User: The target is a DUF2283 domain-containing protein from an Actinomycetota bacterium.

Target sequence: MRKTFDPDASAIYVYVDENADVTRSVSFCDSISIDFASDSHPVGIEVLAVDEAGVPLDMTQIHHALAKHPFPAGAAELIAQPCAPVANL

Starting antibody Fv, numbered sequentially along each chain: VH: EVKLEESGGGLVQPGGSMKLSCVASGFSLKKALVNWVRQSPEKGLDWVAEIMTKGSNYVTHYAESVKGRFTISRDDSKNSVYLQMNNLRPEDTGIYYCTPLYNNHWYWGQGTLVTVSA VL: DVVMTQTPLSLPVSLGDQASISCRSSQSLVRHGGRTFLHWFLQKPGQSPKLLIYKVSNRASGVPERFSGSGSGTDFTLKISRVEAEDLGVYFCSQSSYETLTFGGGTKLEIK

The two are predicted to dock like this:
Amino acid sequence: MRKTFDPDASAIYVYVDENADVTRSVSFCDSISIDFASDSHPVGIEVLAVDEAGVPLDMTQIHHALAKHPFPAGAAELIAQPCAPVANL
Amino acid sequence: EVKLEESGGGLVQPGGSMKLSCVASGFSLKKALVNWVRQSPEKGLDWVAEIMTKGSNYVTHYAESVKGRFTISRDDSKNSVYLQMNNLRPEDTGIYYCTPLYNNHWYWGQGTLVTVSA
Amino acid sequence: DVVMTQTPLSLPVSLGDQASISCRSSQSLVRHGGRTFLHWFLQKPGQSPKLLIYKVSNRASGVPERFSGSGSGTDFTLKISRVEAEDLGVYFCSQSSYETLTFGGGTKLEIK
Repeated sequence: MRKTFDPDASAIYVYVDENADVTRSVSFCDSISIDFASDSHPVGIEVLAVDEAGVPLDMTQIHHALAKHPFPAGAAELIAQPCAPVANL
Repeated sequence: EVKLEESGGGLVQPGGSMKLSCVASGFSLKKALVNWVRQSPEKGLDWVAEIMTKGSNYVTHYAESVKGRFTISRDDSKNSVYLQMNNLRPEDTGIYYCTPLYNNHWYWGQGTLVTVSA
Repeated sequence: DVVMTQTPLSLPVSLGDQASISCRSSQSLVRHGGRTFLHWFLQKPGQSPKLLIYKVSNRASGVPERFSGSGSGTDFTLKISRVEAEDLGVYFCSQSSYETLTFGGGTKLEIK
């Protein structure tokens, strides 16, 4: 799994399966969307409500999303992990 | 060759119940998320419900107009998807299509006609 | 819900003409990575819809090269470079970028 942070969008994205083609994207709530492969396994999750370090402001809905869909172990820890600021962006 | 066969439609009075079935052949439904979409002259194409695969814990989604009245389900061992419709209303009248999505391809069955009329 | 608006509602053509159909969404259909889940379907008389174009511009298997899709964000176009008789019917755009799937009202392609 790999985390990216877009400070301009105040969004993070966690890649679960970077080689899968995304065939369906569903909003779990206003700040969380999940991308799915052709067999509906989760391949990524986008979180919009994050701070300046790419840390989500509230993990409650993220835990609900991770409980509802079969994400790999360690997904919650990676989502909560602070990101280094992208220099000169 | 991929074949989808919807069945179970017919005439029903308002407030009644009906169960639609969709059976696939030449294609494994367990690999696909499946939608029900209905078509009527008044509303055109109108999405009804979605059921995802085992890969997403069989999560379901419903159109607001049918939430609480309709239940989508699947039986992967029978290569089938179902739509249980309760408390039917005249505005539920239409042709109901089973529409699997797999590898960016939206398949459509022939449809089954549901008529809700007094 | 995302409203999908198609224009025109009816498109009379002569065989061999170019045809162009517009689809507009009430919200951006762009998801992560620029992915845009905008699709086109053709329903011939007496038949169920069939996929023509998926994800804006990708032709489904067996769809002739005279069909092309384009657009971004909220504005999308389906073009037919040379209309043939087998192309007649009702064209629908659809989006699956959101939980609620929505469809355009349709464009009837018919002979003048």

Expert: All structures and effects on binding discussed here are inferred by computation, not measured.

User: With H: and L: marking the antibody's heavy and light chains, and target residues unprefixed, what does L:H32F + L:S96E do?

Expert: The pair is predicted to weaken binding. In the parent sequence, L:H32 rests against Y13 and hydrogen-bonds to Y15, while the L:S96 backbone bonds to R24. Phenylalanine lacks histidine's polar nitrogens, and glutamate adds length and charge. The new complex cannot be modelled reliably, and neither substitution can be blamed alone.

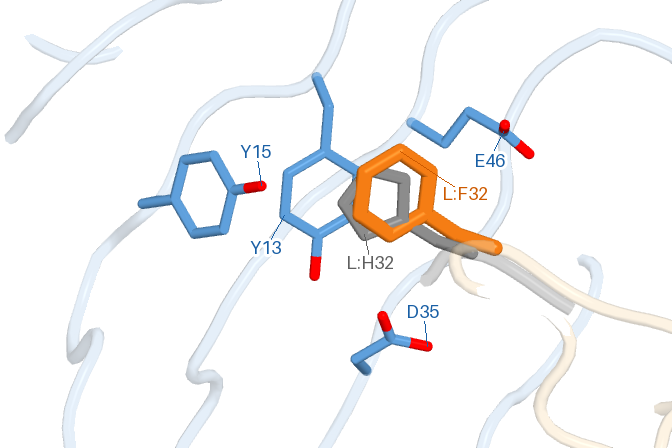
L:H32F near Y13 and Y15, with the old side chain gray, the new one orange and target residues blue. Here and below, any dashes link polar atoms that lie close in one sampled model; the discussion ignores those that don't recur across predictions.

User: What about L:F37I?

Expert: It comes out behind in the prediction. The L:F37 ring lies across V22, T23 and S25. Branched isoleucine may cover that stretch less well than a flat ring, though its placement is too uncertain to tell.

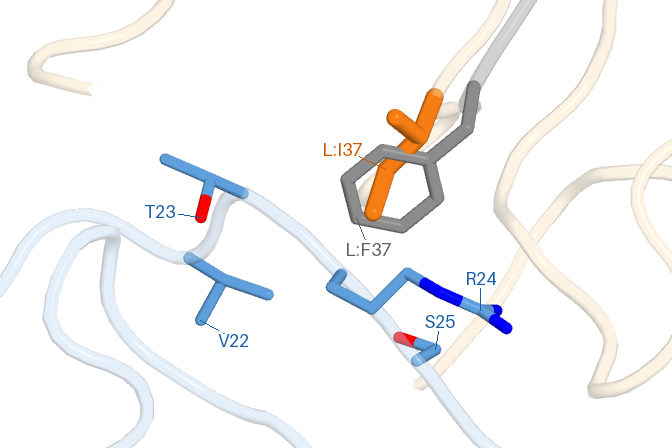
L:F37I beside V22, T23, R24 and S25.

User: How does L:R31W fare?

Expert: Predicted binding weakens sharply. L:R31 leans on S25 and hydrogen-bonds to both S25 and S27 along a target strand. Rigid, bulky tryptophan probably cannot reach those serines as flexible arginine does, but no dependable structure emerges to show it.

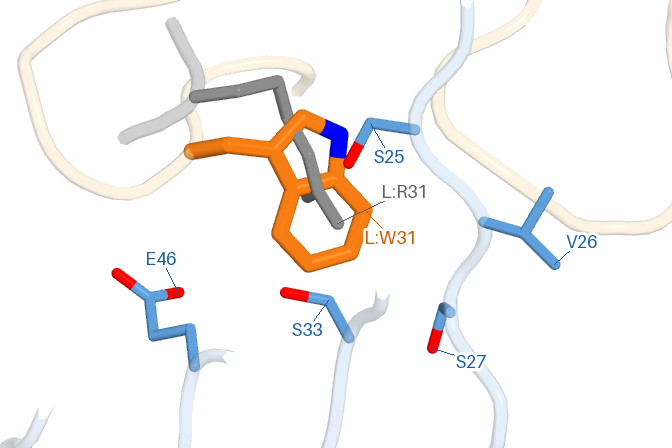
L:R31W near S25, V26 and S27.

User: And H:N103I?

Expert: This design falls behind in the prediction. H:N103 hydrogen-bonds to S38, whereas isoleucine only grazes it, and neighbouring H:Y102 loses its packing against S38. A purely hydrophobic side chain seems ill suited to this polar loop.

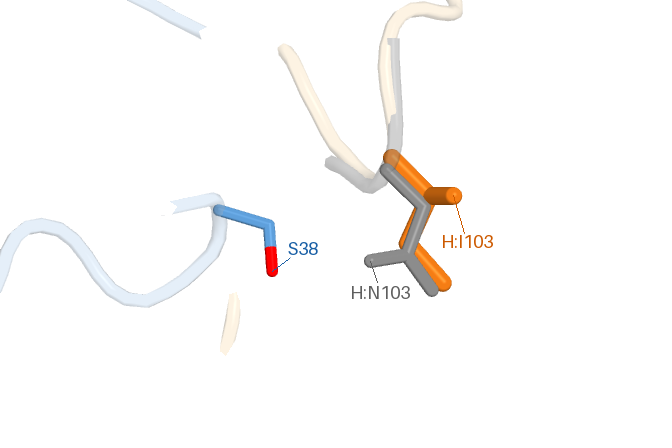
H:N103I beside S38.

User: What happens with H:M52V + H:L101Y?

Expert: It comes out far behind in the prediction. H:M52 sits against F36 and S40, while H:L101 just brushes T23 and S38. Valine may be too short or tyrosine too large, but the changes come together and their new contacts are uncertain.

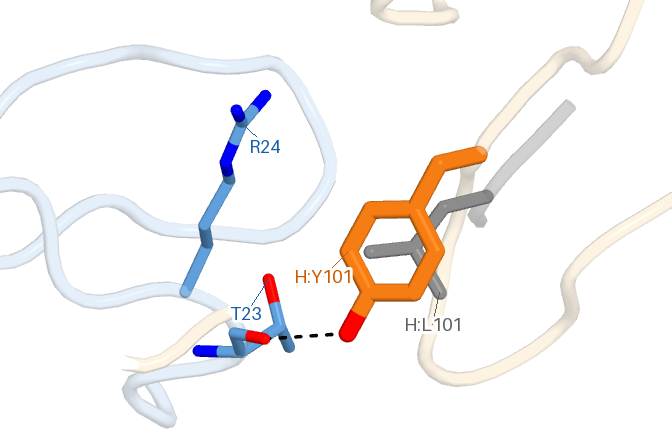
H:L101Y near T23 and R24.

User: What does L:K55S do?

Expert: It is predicted to weaken binding. L:K55 forms a salt bridge with D21 and a hydrogen bond to the V22 backbone; serine keeps no lasting contact. The H:N104 bond to D21 and H:Y102 packing against S38 also disappear. Lysine's reach and positive charge both appear useful beside the acidic D21.

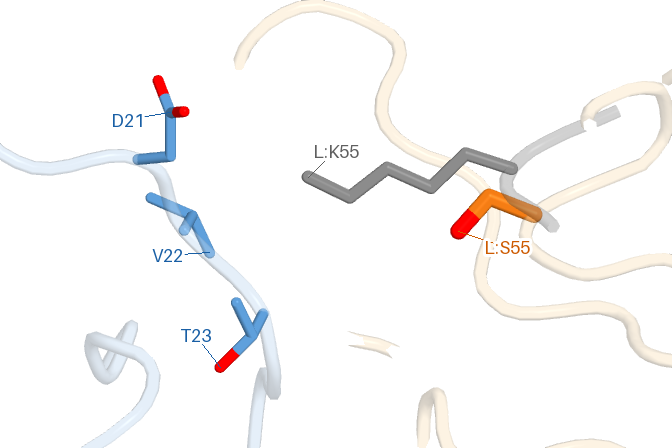
L:K55S near D21, V22 and T23.

User: How about H:N103D?

Expert: It comes out ahead in the prediction and becomes the parent sequence. Aspartate keeps asparagine's size and adds a negative charge, yet it gives up the hydrogen bond to S38 and only skims that residue. The contacts do not explain the gain.

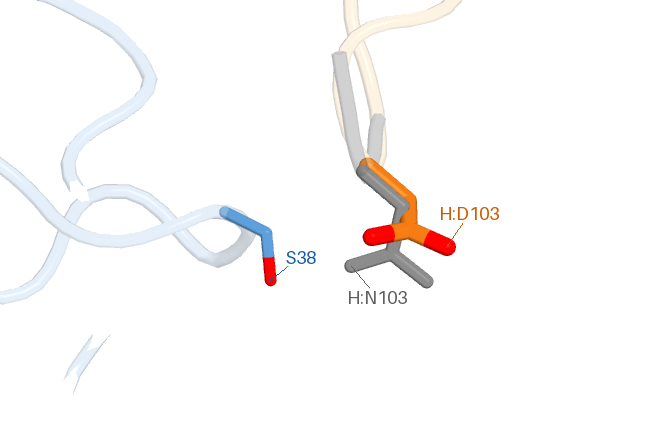
H:N103D beside S38.

User: And H:T53S?

Expert: This substitution is predicted to strengthen binding and is carried forward. Threonine hydrogen-bonds to the D39 backbone and rests against S40. Serine keeps the D39 bond and also bonds to S40 through its backbone and side chain. Nearby, H:K31 gains contact with D39, and H:S56 gains hydrogen bonds to H69 and the S40 backbone. Removing the methyl group may let the loops settle together while preserving the hydroxyl.

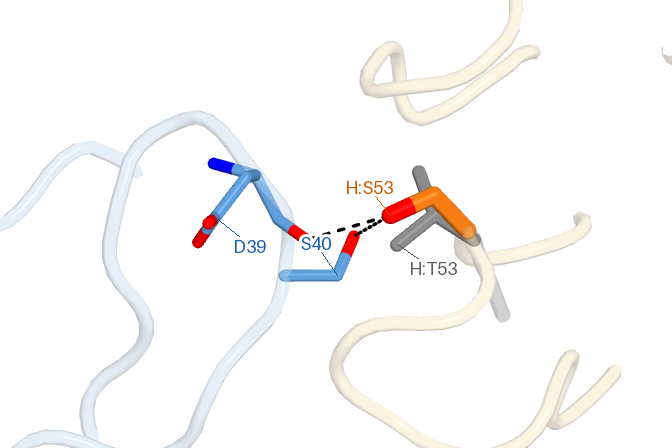
H:T53S beside D39 and S40.

User: What is the effect of L:H32N?

Expert: Binding is predicted to weaken. Asparagine still lies against Y13 but loses histidine's hydrogen bond to Y15. Polarity alone seems insufficient, perhaps because the ring holds its nitrogen at a more suitable distance and angle.

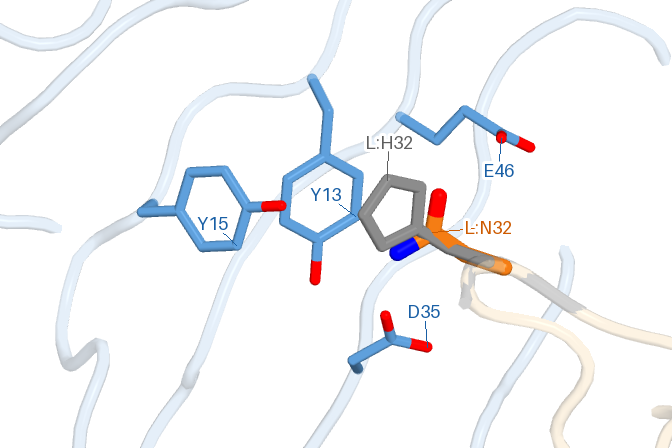
L:H32N near Y13 and Y15.

User: What about H:D103N + L:E99K?

Expert: The prediction is about level, so the parent sequence stays. In that parent, the H:D103 backbone bonds to S38; asparagine retains this and adds a side-chain bond. L:K99 preserves glutamate's backbone bond to R24 and its contact with V26, neither of which requires a particular charge. L:F37 loses contact with R24. The substitutions could each be neutral or could offset one another.

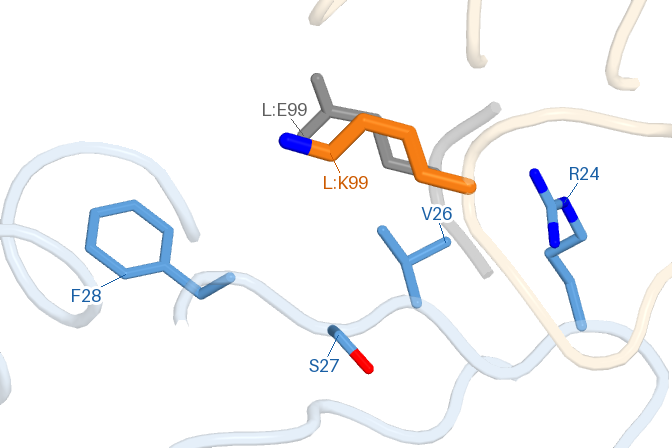
L:E99K near R24, V26 and S27.

User: How does L:F37E do?

Expert: It is predicted to weaken binding greatly. Phenylalanine spans V22, T23, R24 and S25, whereas glutamate scarcely reaches V22 and T23. Hydrogen bonds from H:S56 to S40 and H69, and from H:D103 to S38, are lost too. New contacts, including an L:R35 bond to S25, do not compensate. A charged group is probably a poor replacement for this broad nonpolar face.

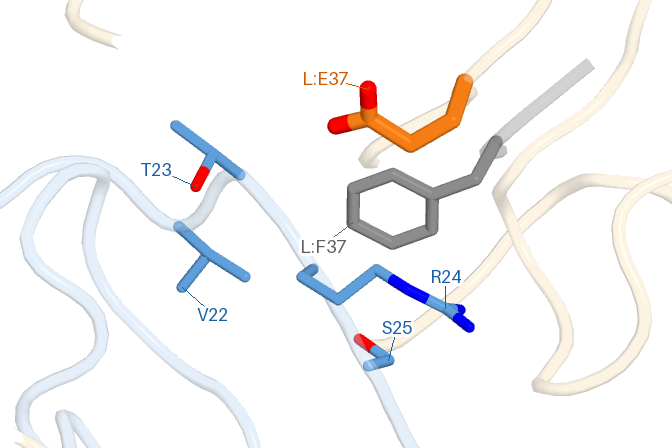
L:F37E beside V22, T23, R24 and S25.

User: And L:S97T?

Expert: Predicted binding is essentially unchanged, and the substitution is not adopted. Serine lightly touches R24, S25 and S27; threonine does likewise and also brushes V26, while L:H32 gains packing against Y15. There seems to be room for the extra methyl group.

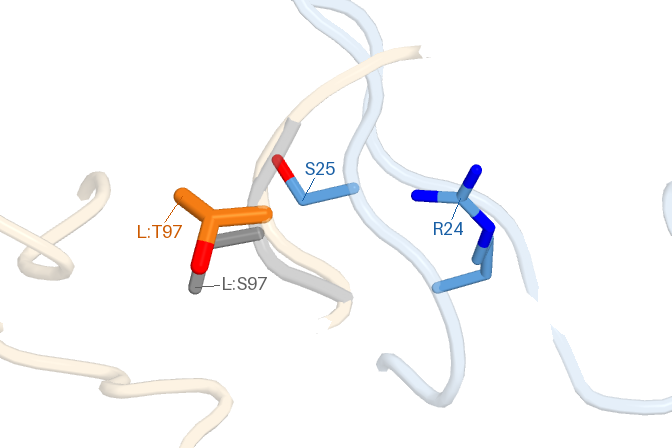
L:S97T near R24 and S25.

User: What comes of H:L33I + L:F37M?

Expert: The prediction puts it behind the parent sequence. Isoleucine keeps leucine's contact with R24, but methionine covers only V22 and T23, releasing R24 and S25. Contacts of H:N57 with P70, H:D103 with S38 and L:R31 with S25 also drop away. Losing the ring is a plausible cause, given the other L:F37 designs, although H:L33I may contribute.

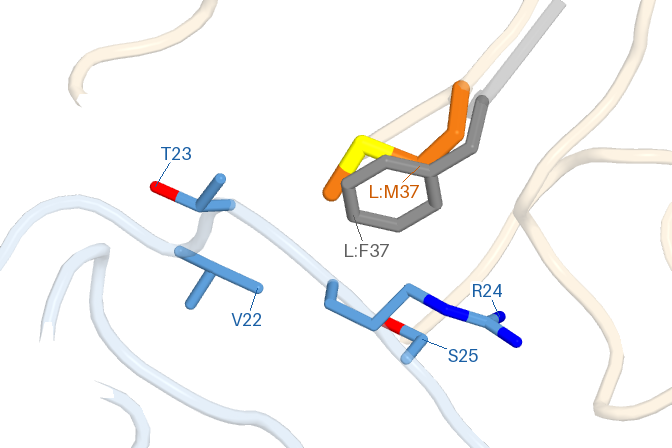
L:F37M beside V22, T23, R24 and S25.

User: What about H:M52F + L:Y98Q?

Expert: Together they are predicted to strengthen binding, and both enter the parent sequence. Methionine contacts F36, while phenylalanine meets both F36 and S40. Glutamine retains tyrosine's backbone bond to R24. L:S97 gains a backbone pairing with S27, and L:E99 trades its backbone bond to R24 for a salt bridge with K68, though H:S56 loses its backbone pairing with S40. Aromatic packing against F36 may help, but the credit cannot be divided.

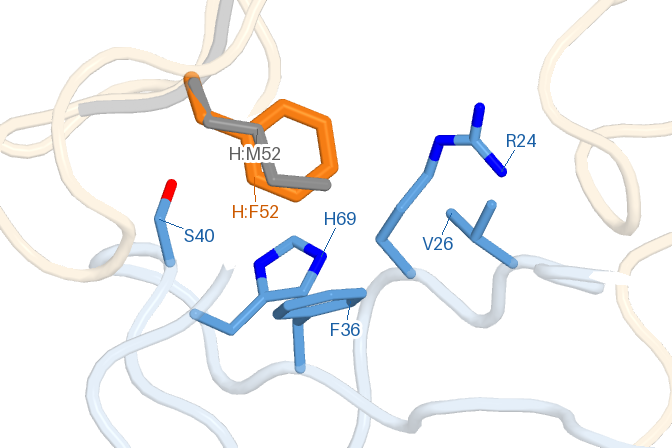
H:M52F near F36, S40 and H69.

User: How does L:S96D compare?

Expert: It roughly ties in the prediction and is not kept. Aspartate preserves the backbone bond to R24 and adds packing against it, but H:D103 now sits close to the similarly charged D21. That repulsion may cancel any benefit.

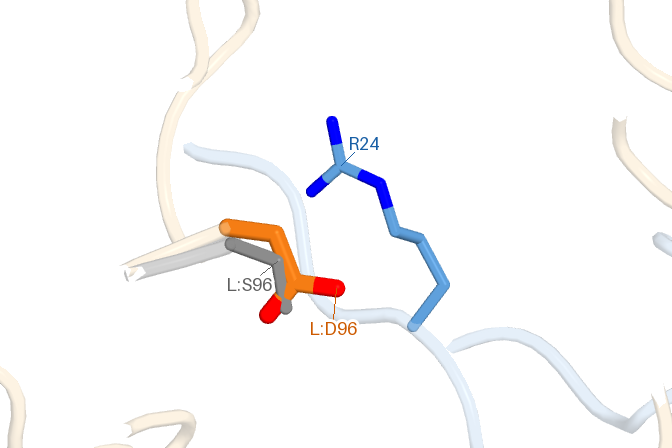
L:S96D beside R24.

User: And H:D103T?

Expert: Predicted binding hardly moves, so aspartate stays. Threonine loses the backbone bond to S38 and only grazes T23 and S38. That bond appears dispensable with this small polar replacement.

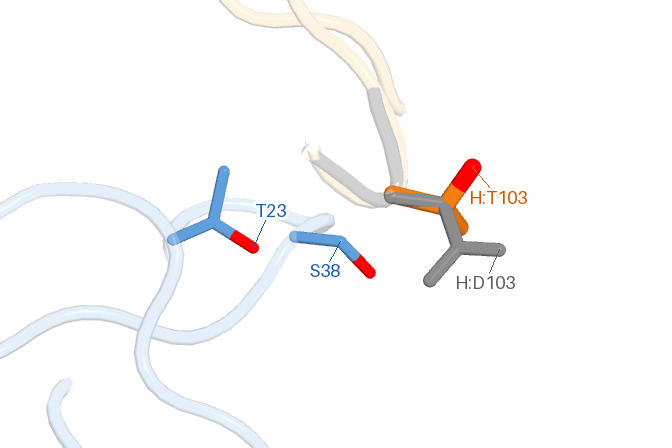
H:D103T near T23 and S38.

User: What does H:Y102S do?

Expert: It makes little predicted difference, leaving the parent sequence as it is. Tyrosine lies against S38, which serine hardly reaches. Meanwhile H:S56 regains its backbone pairing with S40 and H:D103 gains a hydrogen bond to S38, possibly making up for the missing ring.

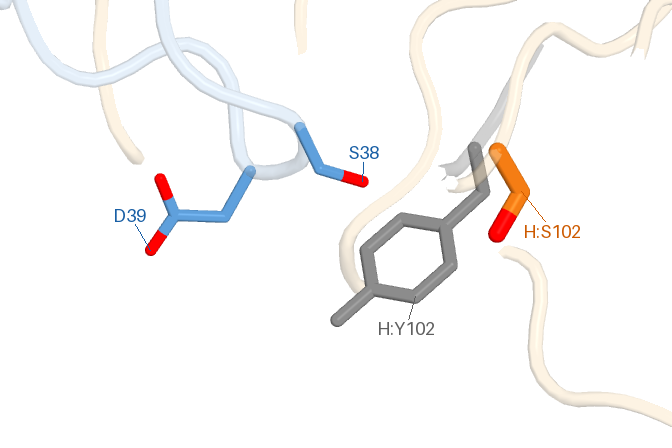
H:Y102S near S38 and D39.

User: How about H:D103N + L:S97T?

Expert: This design comes out ahead in the prediction, and both substitutions are kept. Asparagine adds a side-chain bond to S38 alongside the backbone one. Threonine retains the backbone pairing with S27 and bonds further to it through its own backbone. H:L101 gains contact with R24, while the L:R35 salt bridge to D35 and L:F37 contact with T23 are lost. Each substitution appears in an earlier neutral design, so the gain may depend on their combination or on the changed parent sequence.

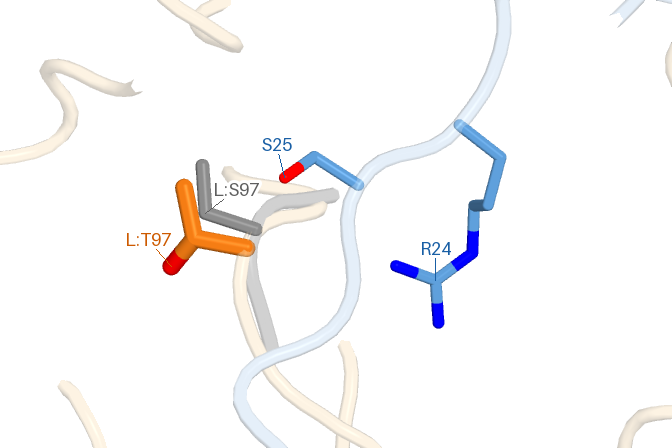
L:S97T near R24 and S25.

User: Which design is best overall, and what does this target want?

Expert: The best carries H:M52F + H:T53S + L:S97T + L:Y98Q, with H:N103 restored. It comes out far ahead of the start in the prediction, and its interface is modelled confidently.

Final sequence: VH: EVKLEESGGGLVQPGGSMKLSCVASGFSLKKALVNWVRQSPEKGLDWVAEIFSKGSNYVTHYAESVKGRFTISRDDSKNSVYLQMNNLRPEDTGIYYCTPLYNNHWYWGQGTLVTVSA VL: DVVMTQTPLSLPVSLGDQASISCRSSQSLVRHGGRTFLHWFLQKPGQSPKLLIYKVSNRASGVPERFSGSGSGTDFTLKISRVEAEDLGVYFCSQSTQETLTFGGGTKLEIK

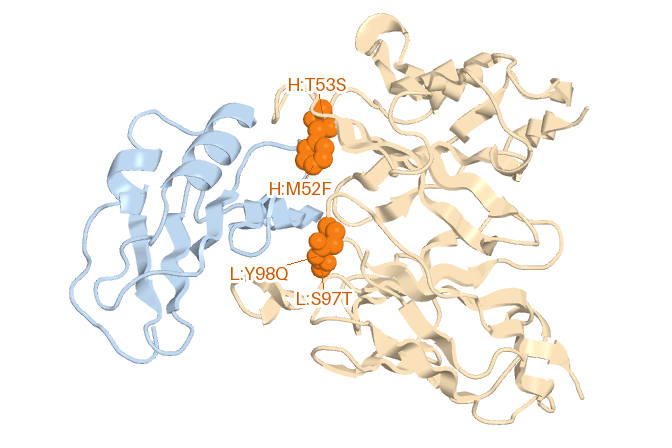
The final complex, with the target pale blue, the antibody pale orange and side chains that differ from the start as orange spheres.

Along the target's D21 to S27 stretch, the predictions favor a long positive side chain at L:K55 for D21, an aromatic face at L:F37, and flexible hydrogen-bond donors at L:R31. R24 is held by acidic H:E50, nonpolar H:L33 and light-chain backbone bonds, while L:H32 offers a polar ring to Y13 and Y15.

Around F36 to S40, they favor a small hydroxyl at H:S53 and a compact polar residue at H:103. Aromatic H:F52 is favored in company with L:Q98, as is L:T97 with H:N103. L:S96 and H:Y102 tolerate some change.

They disfavor replacing the L:F37 or L:H32 rings with the side chains tried, shortening L:K55 to serine, putting tryptophan at L:31 or isoleucine at H:103, and combining H:M52V with H:L101Y.